Recognition of an mRNA interferase by a helical minibinder

The target was an mRNA interferase, a type of enzyme that cleaves messenger RNA.

Target sequence: MCKRGDIYYVDFGEKAGSEQGGVRPALMVSNNKANKHSPVVTVIPLSARVWKKKYLPTHVQIPLKKSSGLNKPSMALAEQVETLDKTRLGERIGEVLDDMVMEQITVALQIQIGAYAEYN

Starting binder, 70 residues: MALSAEELIEFLVEAMRPYYSEEELEEFRASARAIYGDPERFFDLLEMVAQALDDPDALEQVRLNRRASQ

Computed backbone of the complex, before any changes:
């Protein structure tokens, strides 16, 4: 069963503009009740080219020491959160191991969806 | 002690070297050099990289250089 905090390869395909395309690691962020019972999941793409991204409050650093399965220090792009059919999940490669990182992910998602007053 | 901008970039490159190819390291150098004229963006970029590395020495050096530039 896929779980919140898992990291999978996902083929994001061809994207426009600033959107993250191609086959990338992605962080599972949907809740585990939905992950068990729903045909769809919610993911955030990761980028290892941290220096190519602007500073945004929706970006969360994922160090190697705080995760498993990643080859490079990475950054989660919460503003590019996406719902996928489970059949689009590729290989599971690891997970985020640090609760504080996952808390930062939660806050970044709240910011993206307008649930954080400071950013409205 | 504050480093020059080029010395700071190379400090980060050495911390990145275990994880990145020479091509990626050169791409990082080019990105950082392209924004020398905008100190806030320059230090933000280097700080983001230091944070992703989870490297306290790199982070401290970037922050020291930022303070010295103000």
């Amino acid at each position: 069963m896929c779980k919140r905090g898992d990291i999978y390869y996902v083929d994001f395909g061809e994207k426009a503009g600033s959107e993250q395309g191609g086959v990338r690691p992605a962080l599972m962020v949907s809740n585990n009740k939905a992950n068990k019972h729903s045909p769809v999941v919610t993911v955030i793409p990761l980028s290892a080219r941290v220096w190519k991204k602007k500073y945004l409050p929706t970006h969360v650093q994922i160090p190697l020491k705080k995760s498993s399965g990643l080859n490079k220090p990475s950054m989660a792009l919460a503003e590019q959160v996406e719902t996928l059919d489970k059949t689009r999940l590729g290989e599971r490669i690891g997970e985020v191991l640090d609760d504080m990182v996952m808390e930062q992910i939660t806050v970044a998602l709240q910011i993206q969806i307008g649930a954080y007053a400071e950013y409205n | 002690m504050a480093l020059s901008a080029e010395e700071l970039i190379e400090f980060l490159v050495e911390a990145m070297r275990p994880y990145y190819s020479e091509e990626e390291l050169e791409e990082f150098r080019a990105s950082a050099r392209a924004i020398y004229g905008d100190p806030e963006r320059f230090f933000d970029l280097l700080e983001m990289v230091a944070q992703a590395l989870d490297d306290p020495d790199a982070l401290e050096q970037v922050r020291l250089n930022r303070r010295a530039s103000q």

The site lay mostly in target loops, spanning A48 to Y55, P63 to K66 and N71 to P73, with Q61 on a strand. It offered nonpolar side chains among many positive charges. All structures and binding changes described here came from computation, and none was checked by measurement.

1. The binder mutation E24L weakened the modelled interaction. In helix 2, E24 had lain against target W51 and formed a salt bridge with target K72, whereas leucine touched only target R49. Binder Y20 and E27 also lost hydrogen bonds to the target. Removing an acid from this basic surface was the likely cost, and the starting design remained the running best.

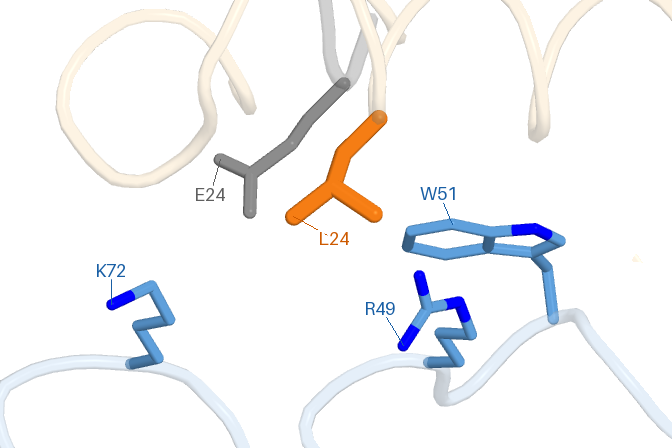
E24L near target R49, W51 and K72, with the old side chain gray, the new one orange and target residues blue. Dashes in these pictures mark polar contacts in a single prediction; the text goes by what most predictions agree on, which may be fewer bonds.

2. M16V, in helix 1, left computed binding about level and was not kept. The methionine had reached target W51, but the shorter valine made no steady contact. That contact may have been dispensable, or offset by a new salt bridge between binder D54 and target K66.

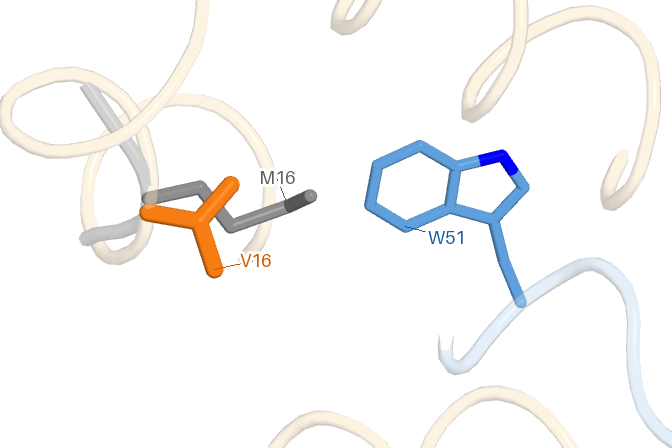
M16V beside target W51.

3. With M48F in helix 3, computed binding went down. Methionine had rested on target K54 and Y55. Phenylalanine instead met target V50, Q61 and M75, with a backbone hydrogen bond to Q61, while binder Y20 and E27 lost hydrogen bonds. The rigid ring may have been accommodated at the expense of the surrounding fit, and it was dropped.

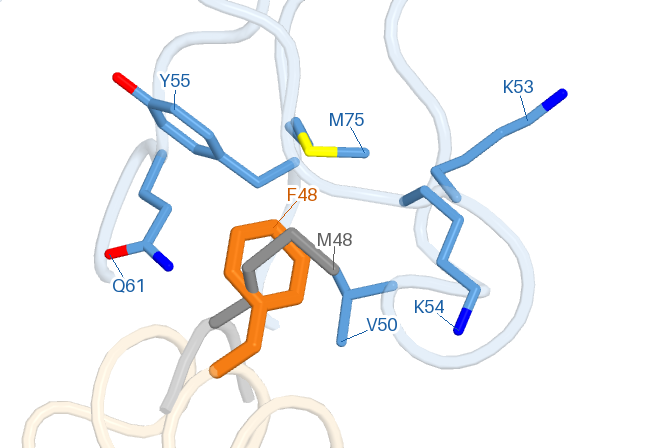
M48F among target V50, K54, Y55, Q61 and M75.

4. M48Q was predicted to improve binding. Giving up methionine's contacts with target K54 and Y55, glutamine lay against target V50 and hydrogen-bonded to the backbone of V50 and K53. A flexible amide can satisfy exposed loop backbone in a way that neither methionine nor phenylalanine side chains can, which plausibly explained the gain. This variant became the running best.

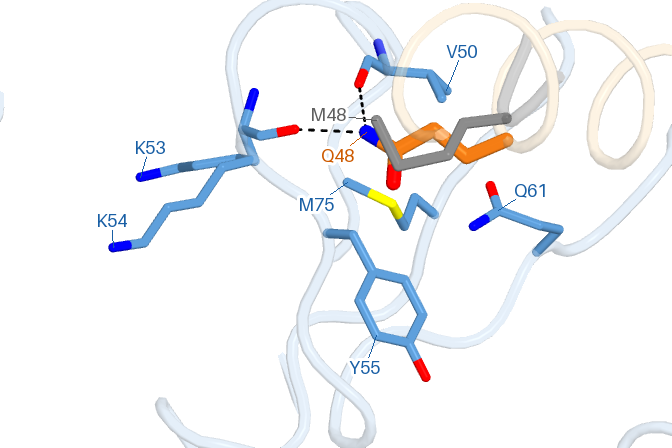
M48Q with target V50, K53, K54, Y55 and Q61.

5. D44N had an essentially neutral predicted effect and was set aside. Both side chains at this helix 3 position leaned on target Y55, suggesting that the contact did not depend on charge.

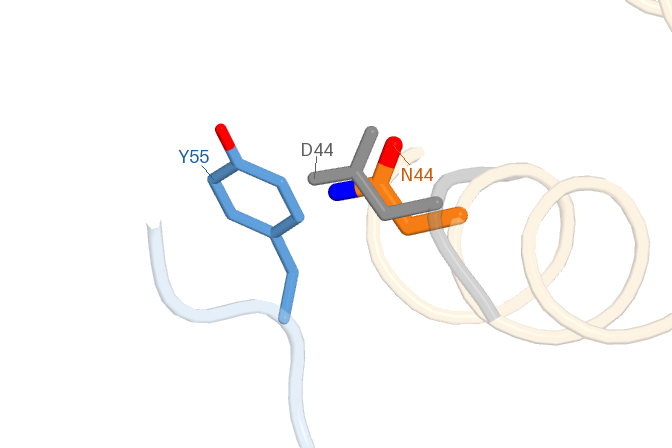
D44N next to target Y55.

6. The modelled interaction grew stronger with L45M, also in helix 3. Leucine and methionine both contacted target W51, and binder D54 lost a contact with target K65, so the contacts did not explain the gain. The unbranched, sulfur-containing chain may have fitted the indole ring more closely. M45 joined Q48 in the running best.

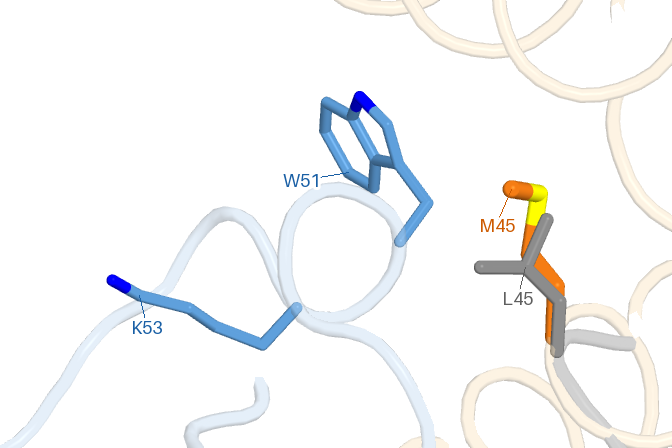
L45M near target W51 and K53.

7. D54G, in the loop after helix 3, hardly moved computed binding and was not adopted. Aspartate had sat against target P63, while glycine only grazed P63 and K65. Binder I35 and M45 gained contacts with target lysines as binder Y20, E24 and E27 each gave up an interaction. The aspartate side chain appeared to be nonessential.

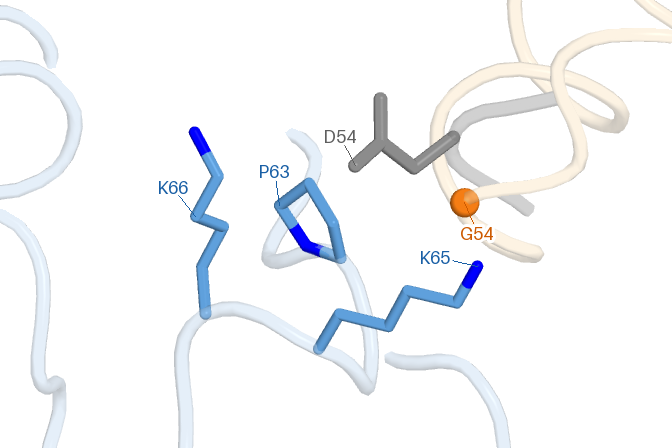
D54G beside target P63, K65 and K66.

8. Y20K and D54E together had a negative predicted effect. From its loop, binder Y20 had contacted target W51, K72 and P73 and hydrogen-bonded to the backbone of A48 and P73. Lysine retained only the links to A48 and W51, and binder E24 lost its salt bridge to target K72. Binder E54 added a salt bridge with target K66 to the existing P63 contact. Replacing a ring with a positive charge in basic surroundings was the likelier cause, though neither mutation was tested alone. Both were discarded.

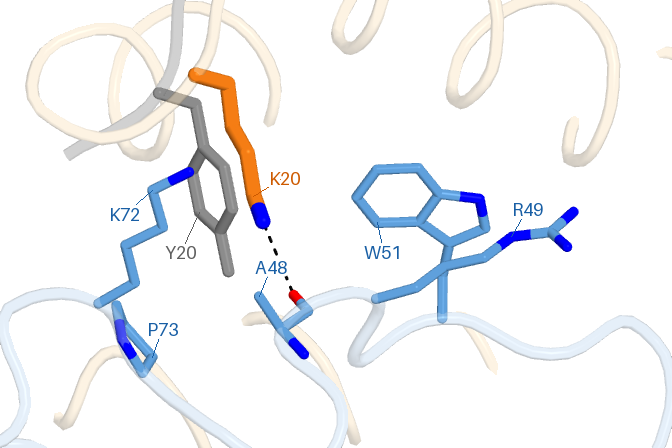
Y20K with target A48, R49, W51, K72 and P73.

9. D44N, now in the design carrying M45, again left predicted binding much the same. The contact with target Y55 persisted. Binder R41 no longer lay close to the like charge of target K54, but this brought no evident benefit, and D44 stayed.

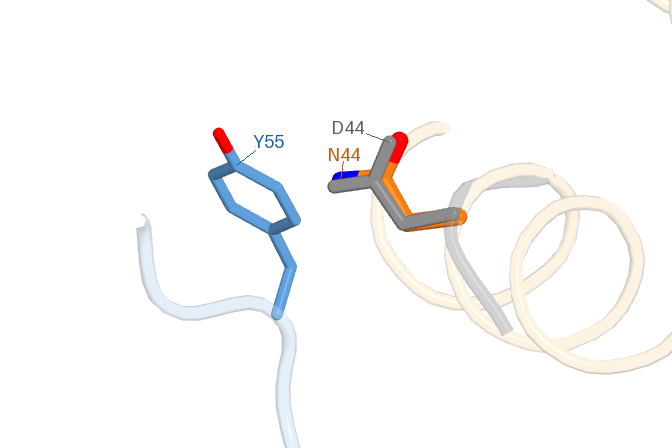
D44N against target Y55.

10. For R41Y in helix 3, the modelled interaction was neither clearly stronger nor weaker. Tyrosine preserved the contact with target K54 without arginine's positive charge. Any repulsion there was probably minor, and R41 was retained.

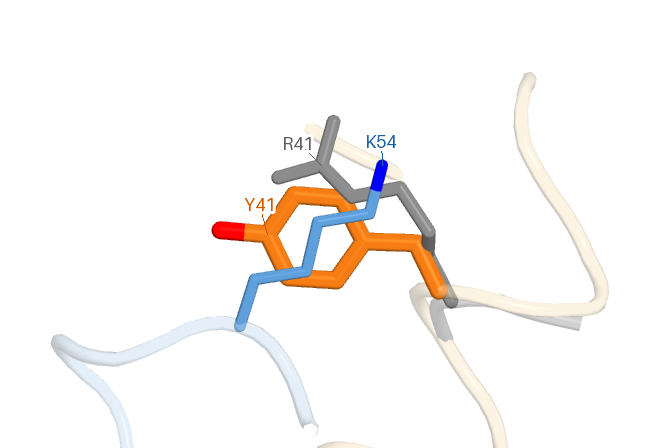
R41Y beside target K54.

11. E24D made little difference to computed binding and was not carried forward. In the running best, glutamate paired with target R49 and K72 and touched W51. The shorter aspartate lost R49 but kept the rest. Alongside the leucine variant, this suggested that an acid able to reach K72 mattered more than its length.

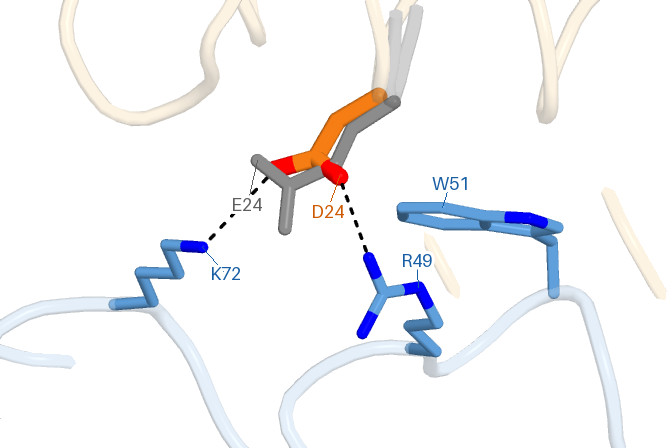
E24D near target R49, W51 and K72.

12. V49M, in helix 3, was predicted to bind about as well as the running best, which stood. Both residues contacted target V50 and W51. Binder D54 gained a salt bridge to target K65, while binder E27 lost one to target K52 and binder Q48 lost its hydrogen bond to target K53. These changes may have cancelled out.

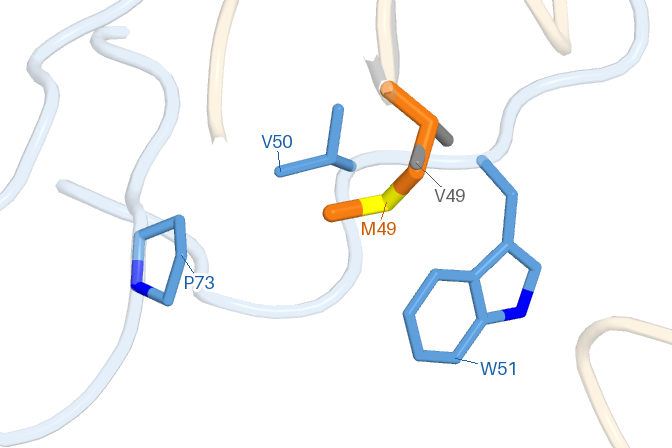
V49M with target V50, W51 and P73.

13. Computed binding went up when S4T and E27Y were combined. Binder position 4, near the N-terminus, had no steady target contact with either residue. In helix 2, E27 had formed salt bridges with target R49 and K52 and touched W51, while tyrosine lay against R49 and W51. Binder I35 and M45 gained contacts with target K53, and M45 also with K52, although binder Q48 lost its hydrogen bond to K53. An aromatic ring suits both arginine and tryptophan, making Y27 the plausible source, but it was not isolated. Both mutations entered the running best.

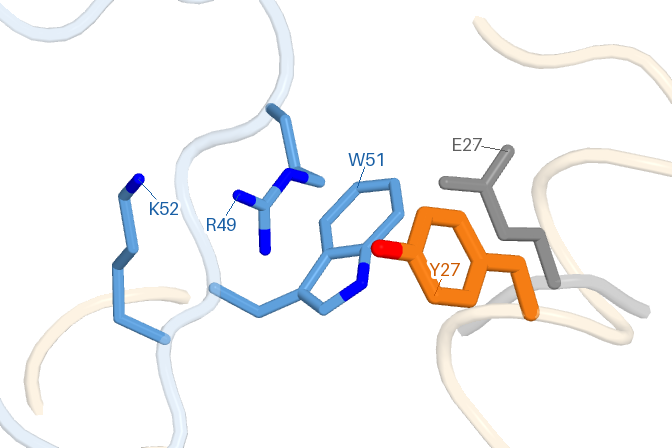
E27Y with target R49, W51 and K52.

14. L59Q produced no appreciable predicted change and was left out. Neither residue at this helix 4 position made steady contact with the target, consistent with the indifference to polarity.

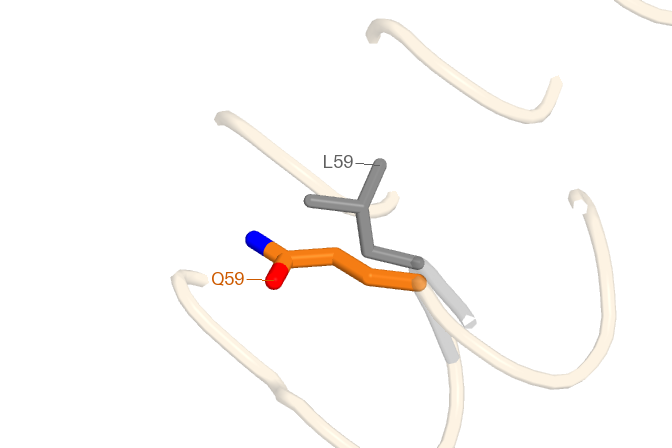
L59Q, with no target residue near enough to be drawn.

15. The pair F28L and L53K was predicted to impair binding severely. In helix 2, leucine still touched target W51, as phenylalanine had. In helix 3, L53 had only brushed target K65 and P73, and lysine made no steady contact. Binder M16 lost contact with W51, and binder D54 lost its backbone hydrogen bond to K65. A smaller side chain at W51, a charge near K65 or disturbed packing within the binder could each have contributed. Neither mutation was kept.

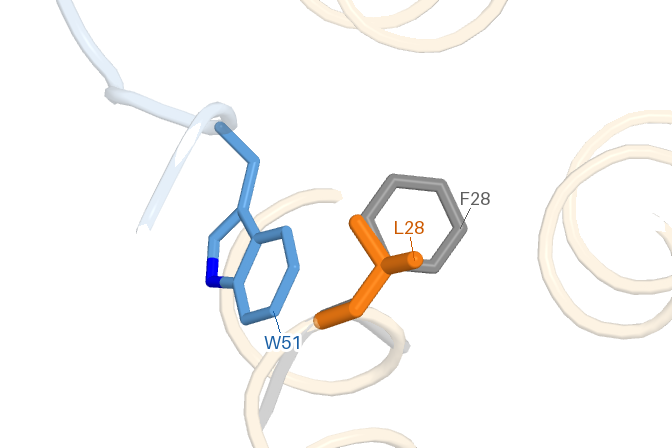
F28L beside target W51.

16. I35L, in helix 2, left the modelled interaction roughly unchanged, so I35 remained. Both isomers contacted target K53, and binder R41 picked up a contact with target K54. The position of the branch seemed unimportant.

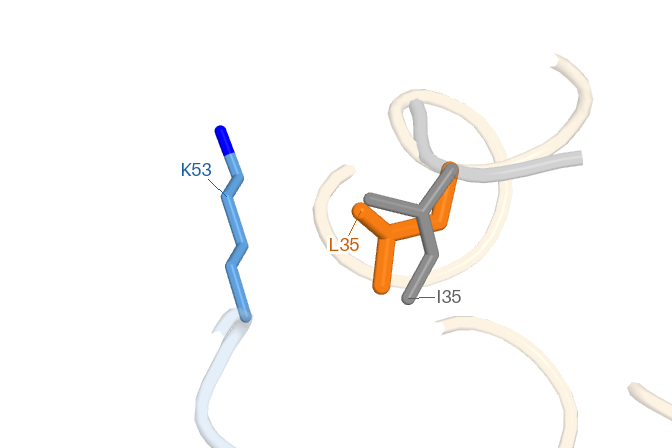
I35L next to target K53.

17. With Y19I and Q48L, computed binding fell sharply. Binder loop residue Y19 had spanned target L64 and P73, but isoleucine reached only P73. Binder Q48, which in the running best hydrogen-bonded to target Q61, gave way to a leucine that kept only the contact with target Y55. The binder shifted on the target, its Y20 losing the hydrogen bond to P73 and its M45 leaving K52 and K53. Losing the ring, the amide or both may have unsettled it, and the pair was rejected.

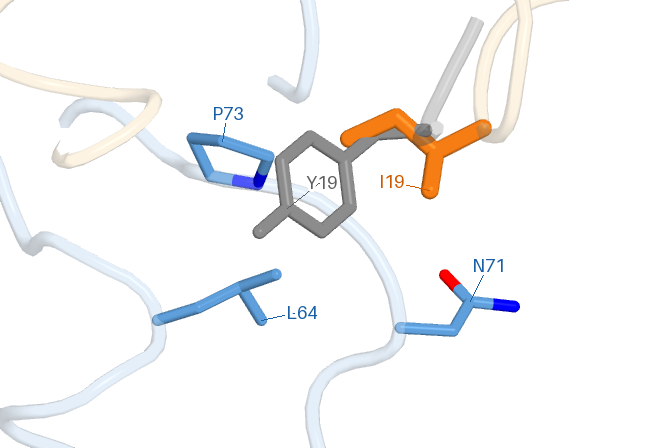
Y19I near target L64, N71 and P73.

The best design overall was variant 13, carrying S4T, E27Y, L45M and M48Q. It was predicted to bind far better than the starting design, and its interface was modelled with confidence.

Final sequence: MALTAEELIEFLVEAMRPYYSEEELEYFRASARAIYGDPERFFDMLEQVAQALDDPDALEQVRLNRRASQ

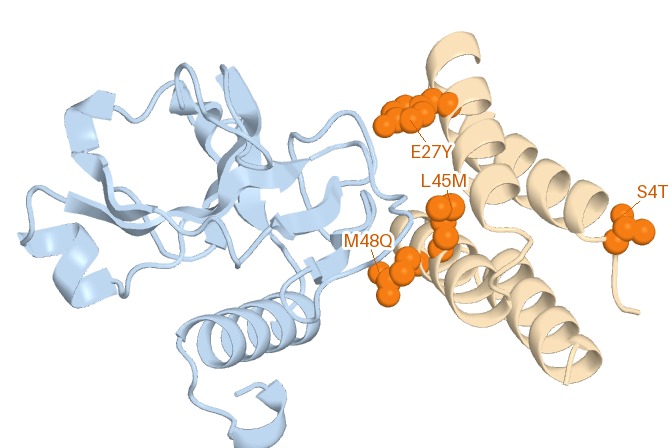
The final complex, with the target pale blue, the binder pale orange and side chains that differ from the start as orange spheres.

For this target, the predictions favored surrounding W51 with aromatic and nonpolar side chains, here binder M16, Y20, Y27, F28, M45 and V49. Methionine was preferred to leucine at binder position 45. Position 48 was best served by a flexible amide able to bond to target backbone or Q61, and position 24 by an acid facing target K72. Tyrosines at binder positions 19 and 20, covering target P73, and at 27, against target R49, also appeared desirable, though that evidence came only from paired mutations.

Binder positions 16, 35, 41, 44, 49 and 54 tolerated the single substitutions tried, as did position 59. The predictions argued against leucine at 24 and phenylalanine at 48. With less certainty about the individual causes, they also disfavored lysine at 20 or 53, leucine at 48 and giving up the rings at 19 or 28.